# Substitutions in a minibinder against a Streptococcus MutR regulator

The binder covered a mostly helical surface of a MutR-family positive transcriptional regulator from Streptococcus, possibly a single domain of that protein. The surface combined the target's N-terminal helix with an aromatic-rich patch formed by later helices. The 71-residue minibinder met it mainly with helices 1 and 3.

Target sequence: MLLNGFLASIECEEFTNAYYFKGVIKEHFYKENETYFRIVYLWAEGLLDSKQGRVKEGQKKMEDAVRIFEMLGCNKSAEYYRKTTDA

Starting binder: SKLSEEIGRKRRMLILVIALSYSQNPNFSEEERKEYLKIAKEIAKTKEEYEVGIEKTKRVLRILYWPILNK

This is the structural model for those sequences.
Amino acid sequence: MLLNGFLASIECEEFTNAYYFKGVIKEHFYKENETYFRIVYLWAEGLLDSKQGRVKEGQKKMEDAVRIFEMLGCNKSAEYYRKTTDA
Amino acid sequence: SKLSEEIGRKRRMLILVIALSYSQNPNFSEEERKEYLKIAKEIAKTKEEYEVGIEKTKRVLRILYWPILNK
Repeated sequence: MLLNGFLASIECEEFTNAYYFKGVIKEHFYKENETYFRIVYLWAEGLLDSKQGRVKEGQKKMEDAVRIFEMLGCNKSAEYYRKTTDA
Repeated sequence: SKLSEEIGRKRRMLILVIALSYSQNPNFSEEERKEYLKIAKEIAKTKEEYEVGIEKTKRVLRILYWPILNK
């Protein structure tokens, strides 16, 4: 799964590989459980932006992901990603 | 060089975390998951390296699957 690779690349600070996965994800976006994975992907893009020095852009993406979880009624998820953003 | 060795170690860690995460992916068959676990064990050169890979993988999987498991 491409999102695993994207998150693993960010976690391992292998940013060239993170951008590779990002490019492939944009072309072949994951369809299974698509709604939740799309939101997690937005949050992960924010994490990448933040780690690359684009803190304002990164924060906006992560906050947008949290707001989308809230709008869906996924309050446990909204709380989790909000806390993980602050960590 | 030290830089070359560090790059190699970082690449092995990435591959280790990807393999470990795939070994827990429910979209793969049990046989496929076992193969990824075997790859992970072959990639790690030390117990410490494997354990670091496990901890990174736990974070990756928690982030990835939280909404499916908890809503």

Every structure and binding verdict here came from computation, with no experimental measurement behind it. Each step made one substitution in the incumbent, the best design up to that point.

## Step 1: N27E

The binder's loop residue Asn27 had no stable contact with the target. From what the model said, N27E likely had little effect on binding, and it was not adopted. Glu27 reached target Met1 and binder Tyr65 met target Phe37, but these additions apparently counted for little.

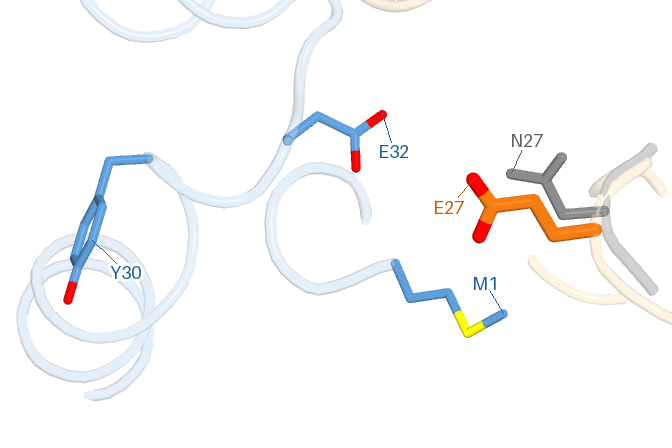
N27E near target Met1, Tyr30 and Glu32, with the old side chain in gray, the new one in orange and target residues in blue. In every panel, a dashed line is a polar contact in that particular model; the text counts only contacts that most of the models share.

## Step 2: K71F

The binder's C-terminal Lys71 hydrogen-bonded to target Ser77 through its backbone. Upon K71F, the complex was predicted to form far less readily. No reliable binding geometry emerged, so the cause was uncertain, though a bulky ring may have suited this polar spot poorly.

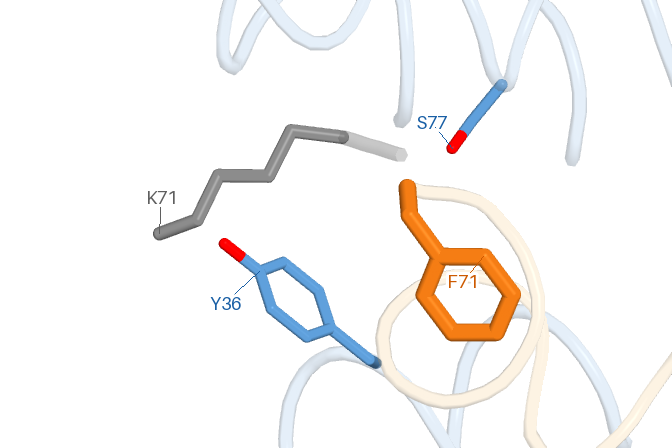
K71F laid onto the earlier design's pose, with target Tyr36 and Ser77.

## Step 3: I68L

Ile68, in binder helix 3, rested against target Phe37. The I68L variant brought neither gain nor loss in predicted binding and was set aside. Leu68 kept Phe37 and added target Glu34 and Tyr36, while binder Tyr65 also reached Phe37. The equally large aliphatic side chain seemed to do the same job.

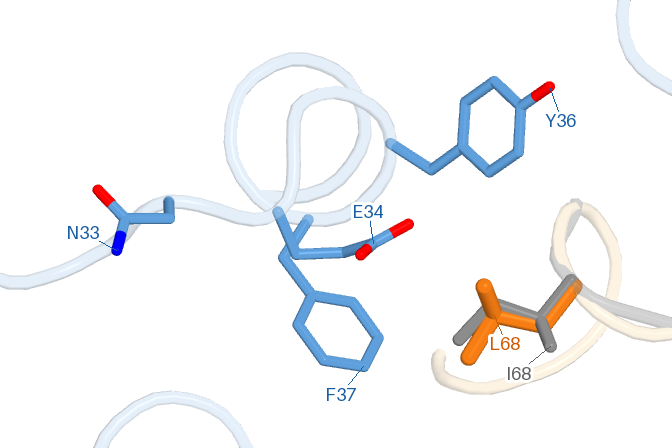
I68L beside target Asn33, Glu34, Tyr36 and Phe37.

## Step 4: W66I

Trp66, also in helix 3, lay against target Ser77, Tyr80 and Tyr81. By the model's account, W66I likely diminished binding greatly. The variant could not be placed with confidence. Isoleucine probably lacked the broad, flat face needed to cover the tyrosines.

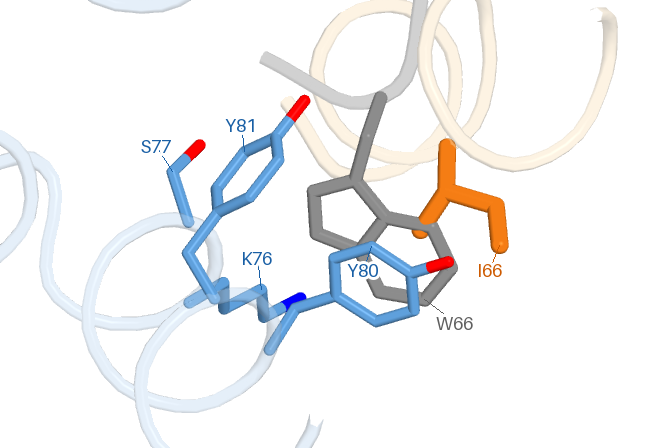
W66I with target Lys76, Ser77, Tyr80 and Tyr81.

## Step 5: Y22E

Tyr22, in binder helix 1, hydrogen-bonded to the backbone of target Met1 and leaned on target Asn4. With Y22E, the modelled complex formed more readily, and this variant became the incumbent. Glu22 kept the Met1 bond but left Asn4, which binder Leu64 now touched, and binder Tyr65 gained target Phe37. A carboxylate may have suited the target's amino terminus better than a phenol did.

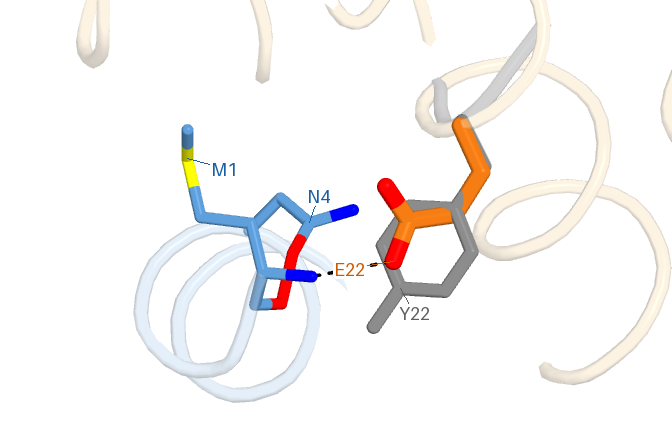
Y22E beside target Met1 and Asn4.

## Step 6: N25L

Asn25, in the binder loop after helix 1, only grazed target Met1. The N25L variant was predicted to bind much worse and was dropped. Leu25 found no lasting partner, and binder Lys10, Ile18 and Arg62 lost target Glu14, Gly5 and Tyr80, respectively. Such scattered losses suggested that the asparagine helped shape the binder.

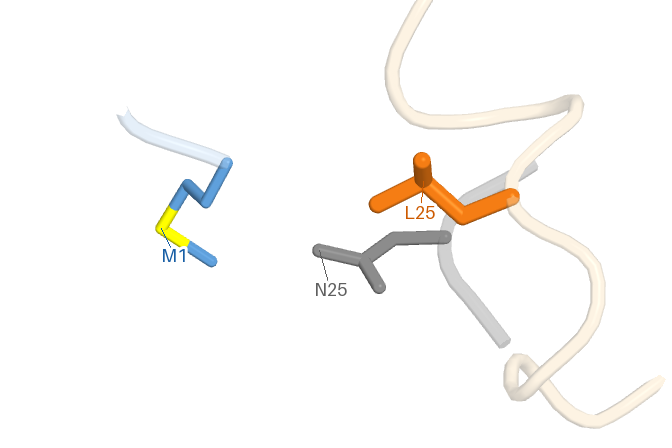
N25L near target Met1.

## Step 7: N70D

Asn70, at the end of binder helix 3, touched target Lys76. The model indicated that N70D likely weakened binding sharply. Asp70 formed no salt bridge with that lysine and merely brushed target Tyr80. Binder Trp66 picked up Lys76, and Arg62 traded its packing on Tyr80 for a backbone hydrogen bond. Binder Pro67 lost target Val40 and Phe69, so the helix end may have become less well seated.

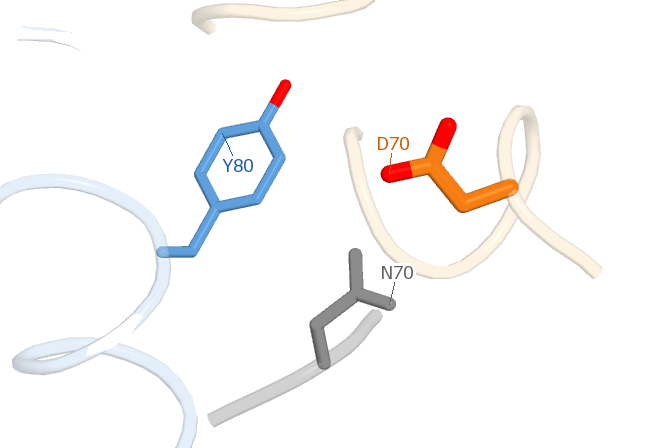
N70D near target Tyr80, with the old binder laid onto the new pose.

## Step 8: W66T

Binder Trp66 still covered target Ser77, Tyr80 and Tyr81. Upon W66T, the complex was expected to form much less readily, and no dependable pose was found. As with isoleucine, a short, beta-branched side chain was probably no substitute for the indole ring.

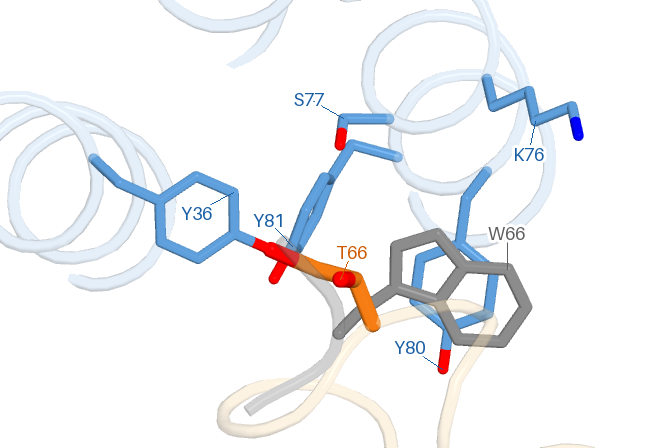
W66T with target Tyr36, Lys76, Ser77, Tyr80 and Tyr81.

## Step 9: K71Q

In the incumbent, binder Lys71 packed against and hydrogen-bonded to target Tyr36, while its backbone bonded to target Ser77. The K71Q variant was discarded, with far poorer predicted binding. Gln71 held no steady contact. Among several other rearrangements, binder Trp66 lost target Tyr81 and gained Lys76, suggesting that releasing the terminus disturbed the nearby packing.

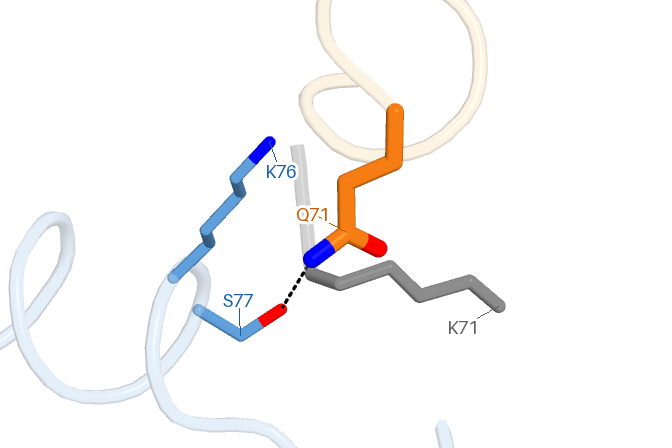
K71Q near target Lys76 and Ser77, with the old binder laid onto the new pose.

## Step 10: V60L

Val60, in binder helix 3, nestled against target Leu7, Ala8 and Glu11. According to the model, V60L likely caused a large loss of binding. The prediction settled on no trustworthy arrangement. One extra carbon may have been too much where the helices approached closely.

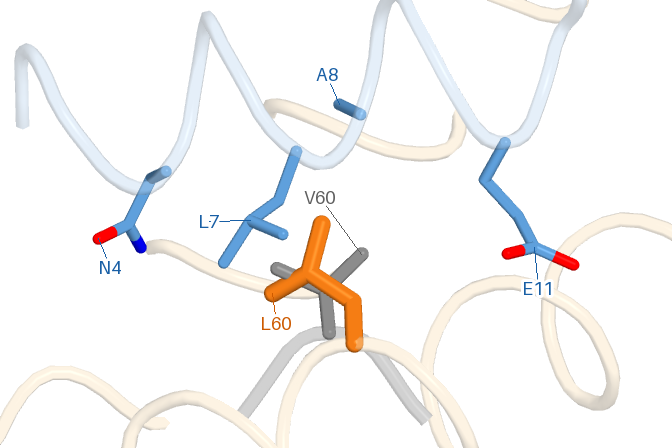
V60L against target Asn4, Leu7, Ala8 and Glu11.

## Step 11: R11S

Arg11, in binder helix 1, made a salt bridge with target Glu14 and a hydrogen bond to target Asn17. After R11S, the computed complex formed far less readily. Ser11 scarcely reached Glu14, and binder Lys10 also lost that residue, although Glu22 gained a bond to target Asn4. Serine presumably lacked both the reach and the charge for this acidic edge.

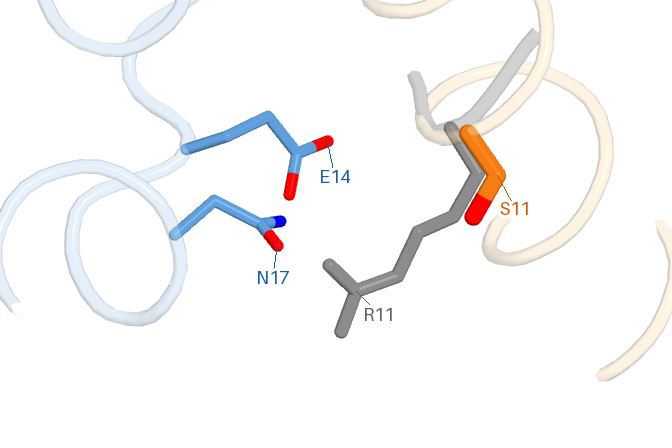
R11S with target Glu14 and Asn17.

## Step 12: P67N

Pro67, in binder helix 3, sat among target Tyr36, Val40, Phe69 and Tyr81. The P67N variant was rejected as a much weaker predicted binder, and its placement was uncertain. A polar amide was probably a poor match for this hydrophobic pocket and could not reproduce proline's backbone constraint.

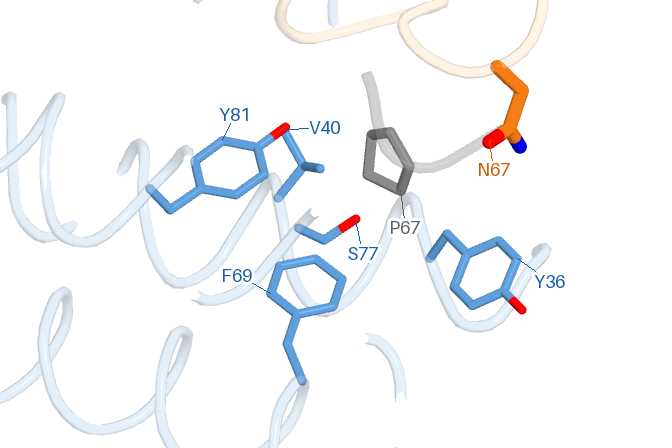
P67N laid onto the earlier design's pose, with target Tyr36, Val40, Phe69, Ser77 and Tyr81.

## Step 13: N25D

Binder Asn25 had only its glancing contact with target Met1. From what the model said, N25D likely reduced binding severely. Asp25 grazed Met1 in the same way, so the contacts did not explain the result. With both leucine and a near-identical acid faring badly, the loop may have depended on the amide itself.

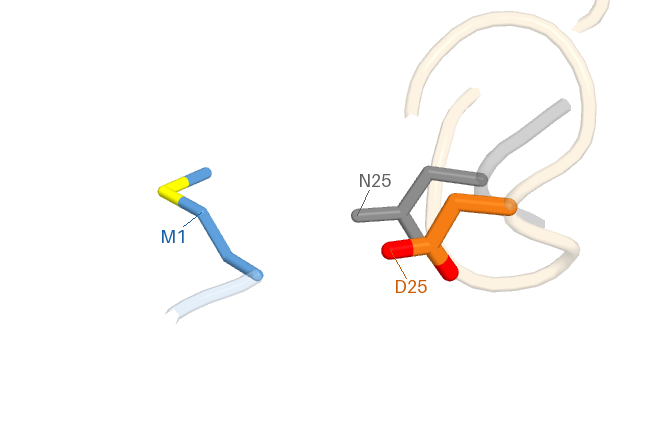
N25D near target Met1.

## Step 14: K71H

Binder Lys71 remained tied to target Tyr36 and Ser77. Upon K71H, the complex was predicted to assemble much less readily. His71 kept neither partner, binder Pro67 lost target Phe69, and binder Arg62 again swapped packing on target Tyr80 for a backbone hydrogen bond. Like glutamine, histidine seemed unable to secure the terminus.

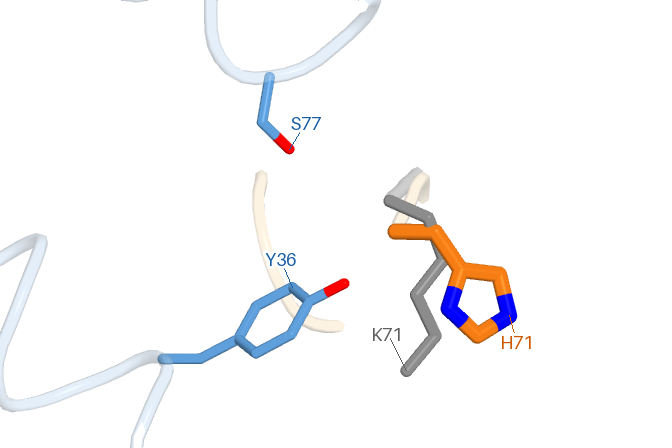
K71H near target Tyr36 and Ser77.

## Step 15: N27I

In the incumbent, the binder's loop residue Asn27 lightly touched target Met1. The N27I variant was dropped, as it was expected to bind far worse. Ile27 had no persistent contact, a change too small to explain the loss. Since glutamate had been tolerated in the starting design, this loop may have preferred a polar residue.

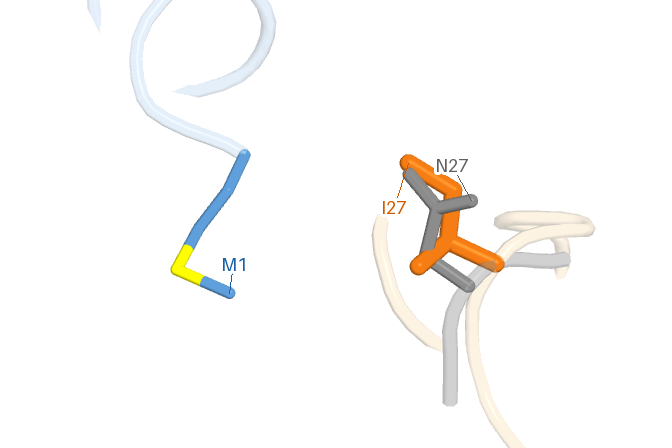
N27I near target Met1.

## Step 16: I68V

Binder Ile68 still rested on target Phe37. In the model, I68V likely diminished binding by a wide margin, and no convincing pose remained. Given that leucine had been tolerated earlier, valine was perhaps too short to hold against the ring.

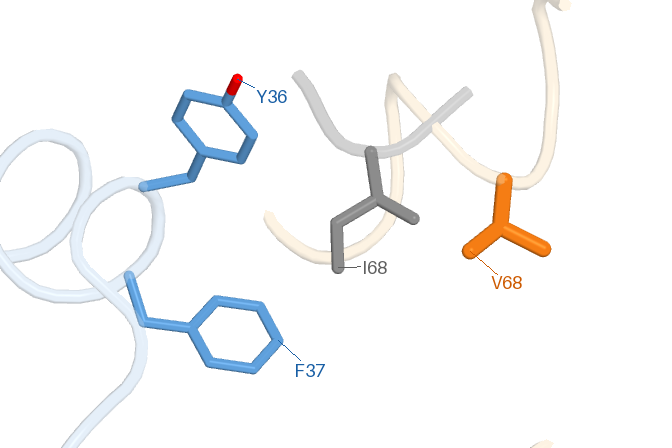
I68V laid onto the earlier design's pose, with target Tyr36 and Phe37.

## Step 17: K71E

Binder Lys71 bridged target Tyr36 and Ser77. With K71E, the predicted complex formed more readily, and the variant became the incumbent, retaining Y22E. Glu71 packed against target Tyr36, Cys74 and Ser77 and hydrogen-bonded to both the backbone and side chain of Ser77. Binder Lys10 lost target Glu14. Ser77 lay near the start of a helix, where free backbone NH groups commonly favor an anion. That could explain why glutamate did what phenylalanine, glutamine and histidine had not, whereas lysine had bonded to Tyr36 instead.

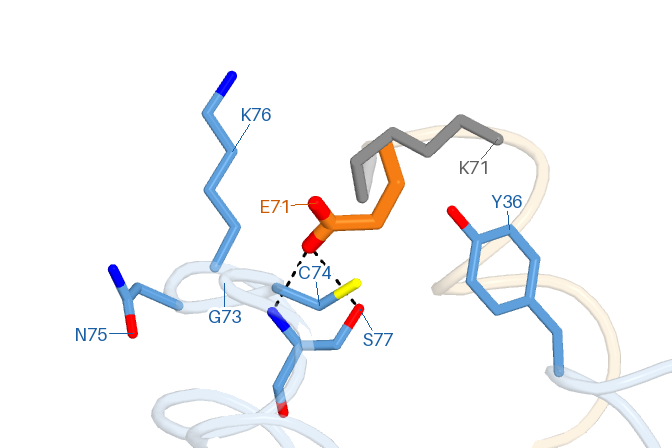
K71E beside target Tyr36 and the stretch from Gly73 to Ser77.

## Step 18: P67I

Binder Pro67 occupied the pocket of target Tyr36, Val40, Phe69 and Tyr81. The P67I variant was abandoned for much worse predicted binding, without a credible pose. Because a hydrophobic replacement fared as badly as asparagine, proline's compact ring or backbone geometry probably mattered beyond its nonpolar character.

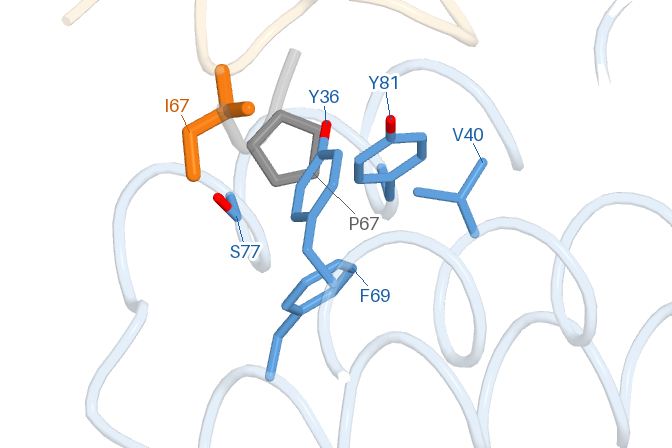
P67I with target Tyr36, Val40, Phe69, Ser77 and Tyr81.

## Step 19: R59Y

Arg59, in binder helix 3, lay along target Glu11 and formed a salt bridge with it. The model suggested that R59Y likely diminished binding, and it was not kept. Tyr59 preserved the packing but could not supply the charge. Binder Lys56 took up a salt bridge with Glu11, apparently without fully compensating.

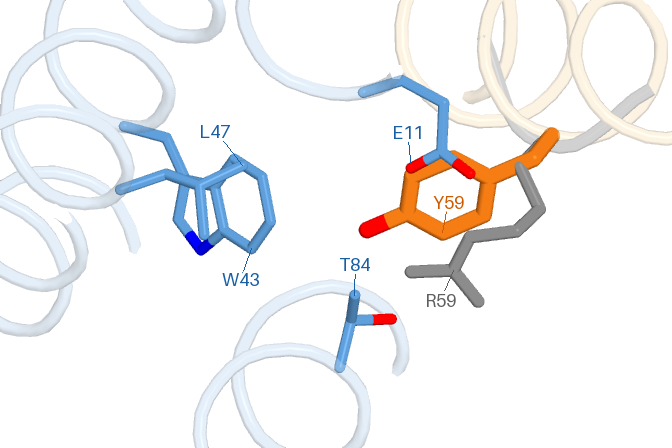
R59Y with target Glu11, Trp43, Leu47 and Thr84.

## The resulting design

The best design carried Y22E and K71E. It had a confidently modelled interface and was predicted to bind better than the starting design.

Final binder: SKLSEEIGRKRRMLILVIALSESQNPNFSEEERKEYLKIAKEIAKTKEEYEVGIEKTKRVLRILYWPILNE

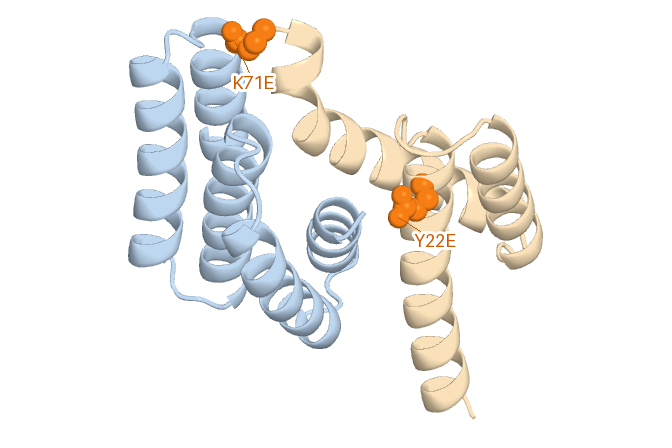
The final complex, with the target in pale blue, the binder in pale orange and the substituted side chains as orange spheres.

## What the predictions favored on this target

The predictions favored closely fitted nonpolar residues along binder helix 3: a small Val60 against target Leu7 and Ala8, a broad Trp66 over Tyr80 and Tyr81, Pro67 in the pocket lined by Val40 and Phe69, and isoleucine or leucine at 68 against Phe37. Binder Leu14, Val17, Ile18, Ile63 and Leu64 added packing but were never varied.

Around that core, the model preferred glutamate at binder position 22, by the target's amino terminus, and at 71, by target Ser77. It favored arginine at binder positions 11 and 59, facing target Glu14 and Glu11, respectively.

The changes it disfavored were enlarging Val60, shrinking Trp66 or Ile68, replacing Pro67, removing either arginine, and placing phenylalanine, glutamine or histidine at 71. Binder Asn25 and Asn70 were best left alone and position 27 kept polar, even though these residues made little contact with the target.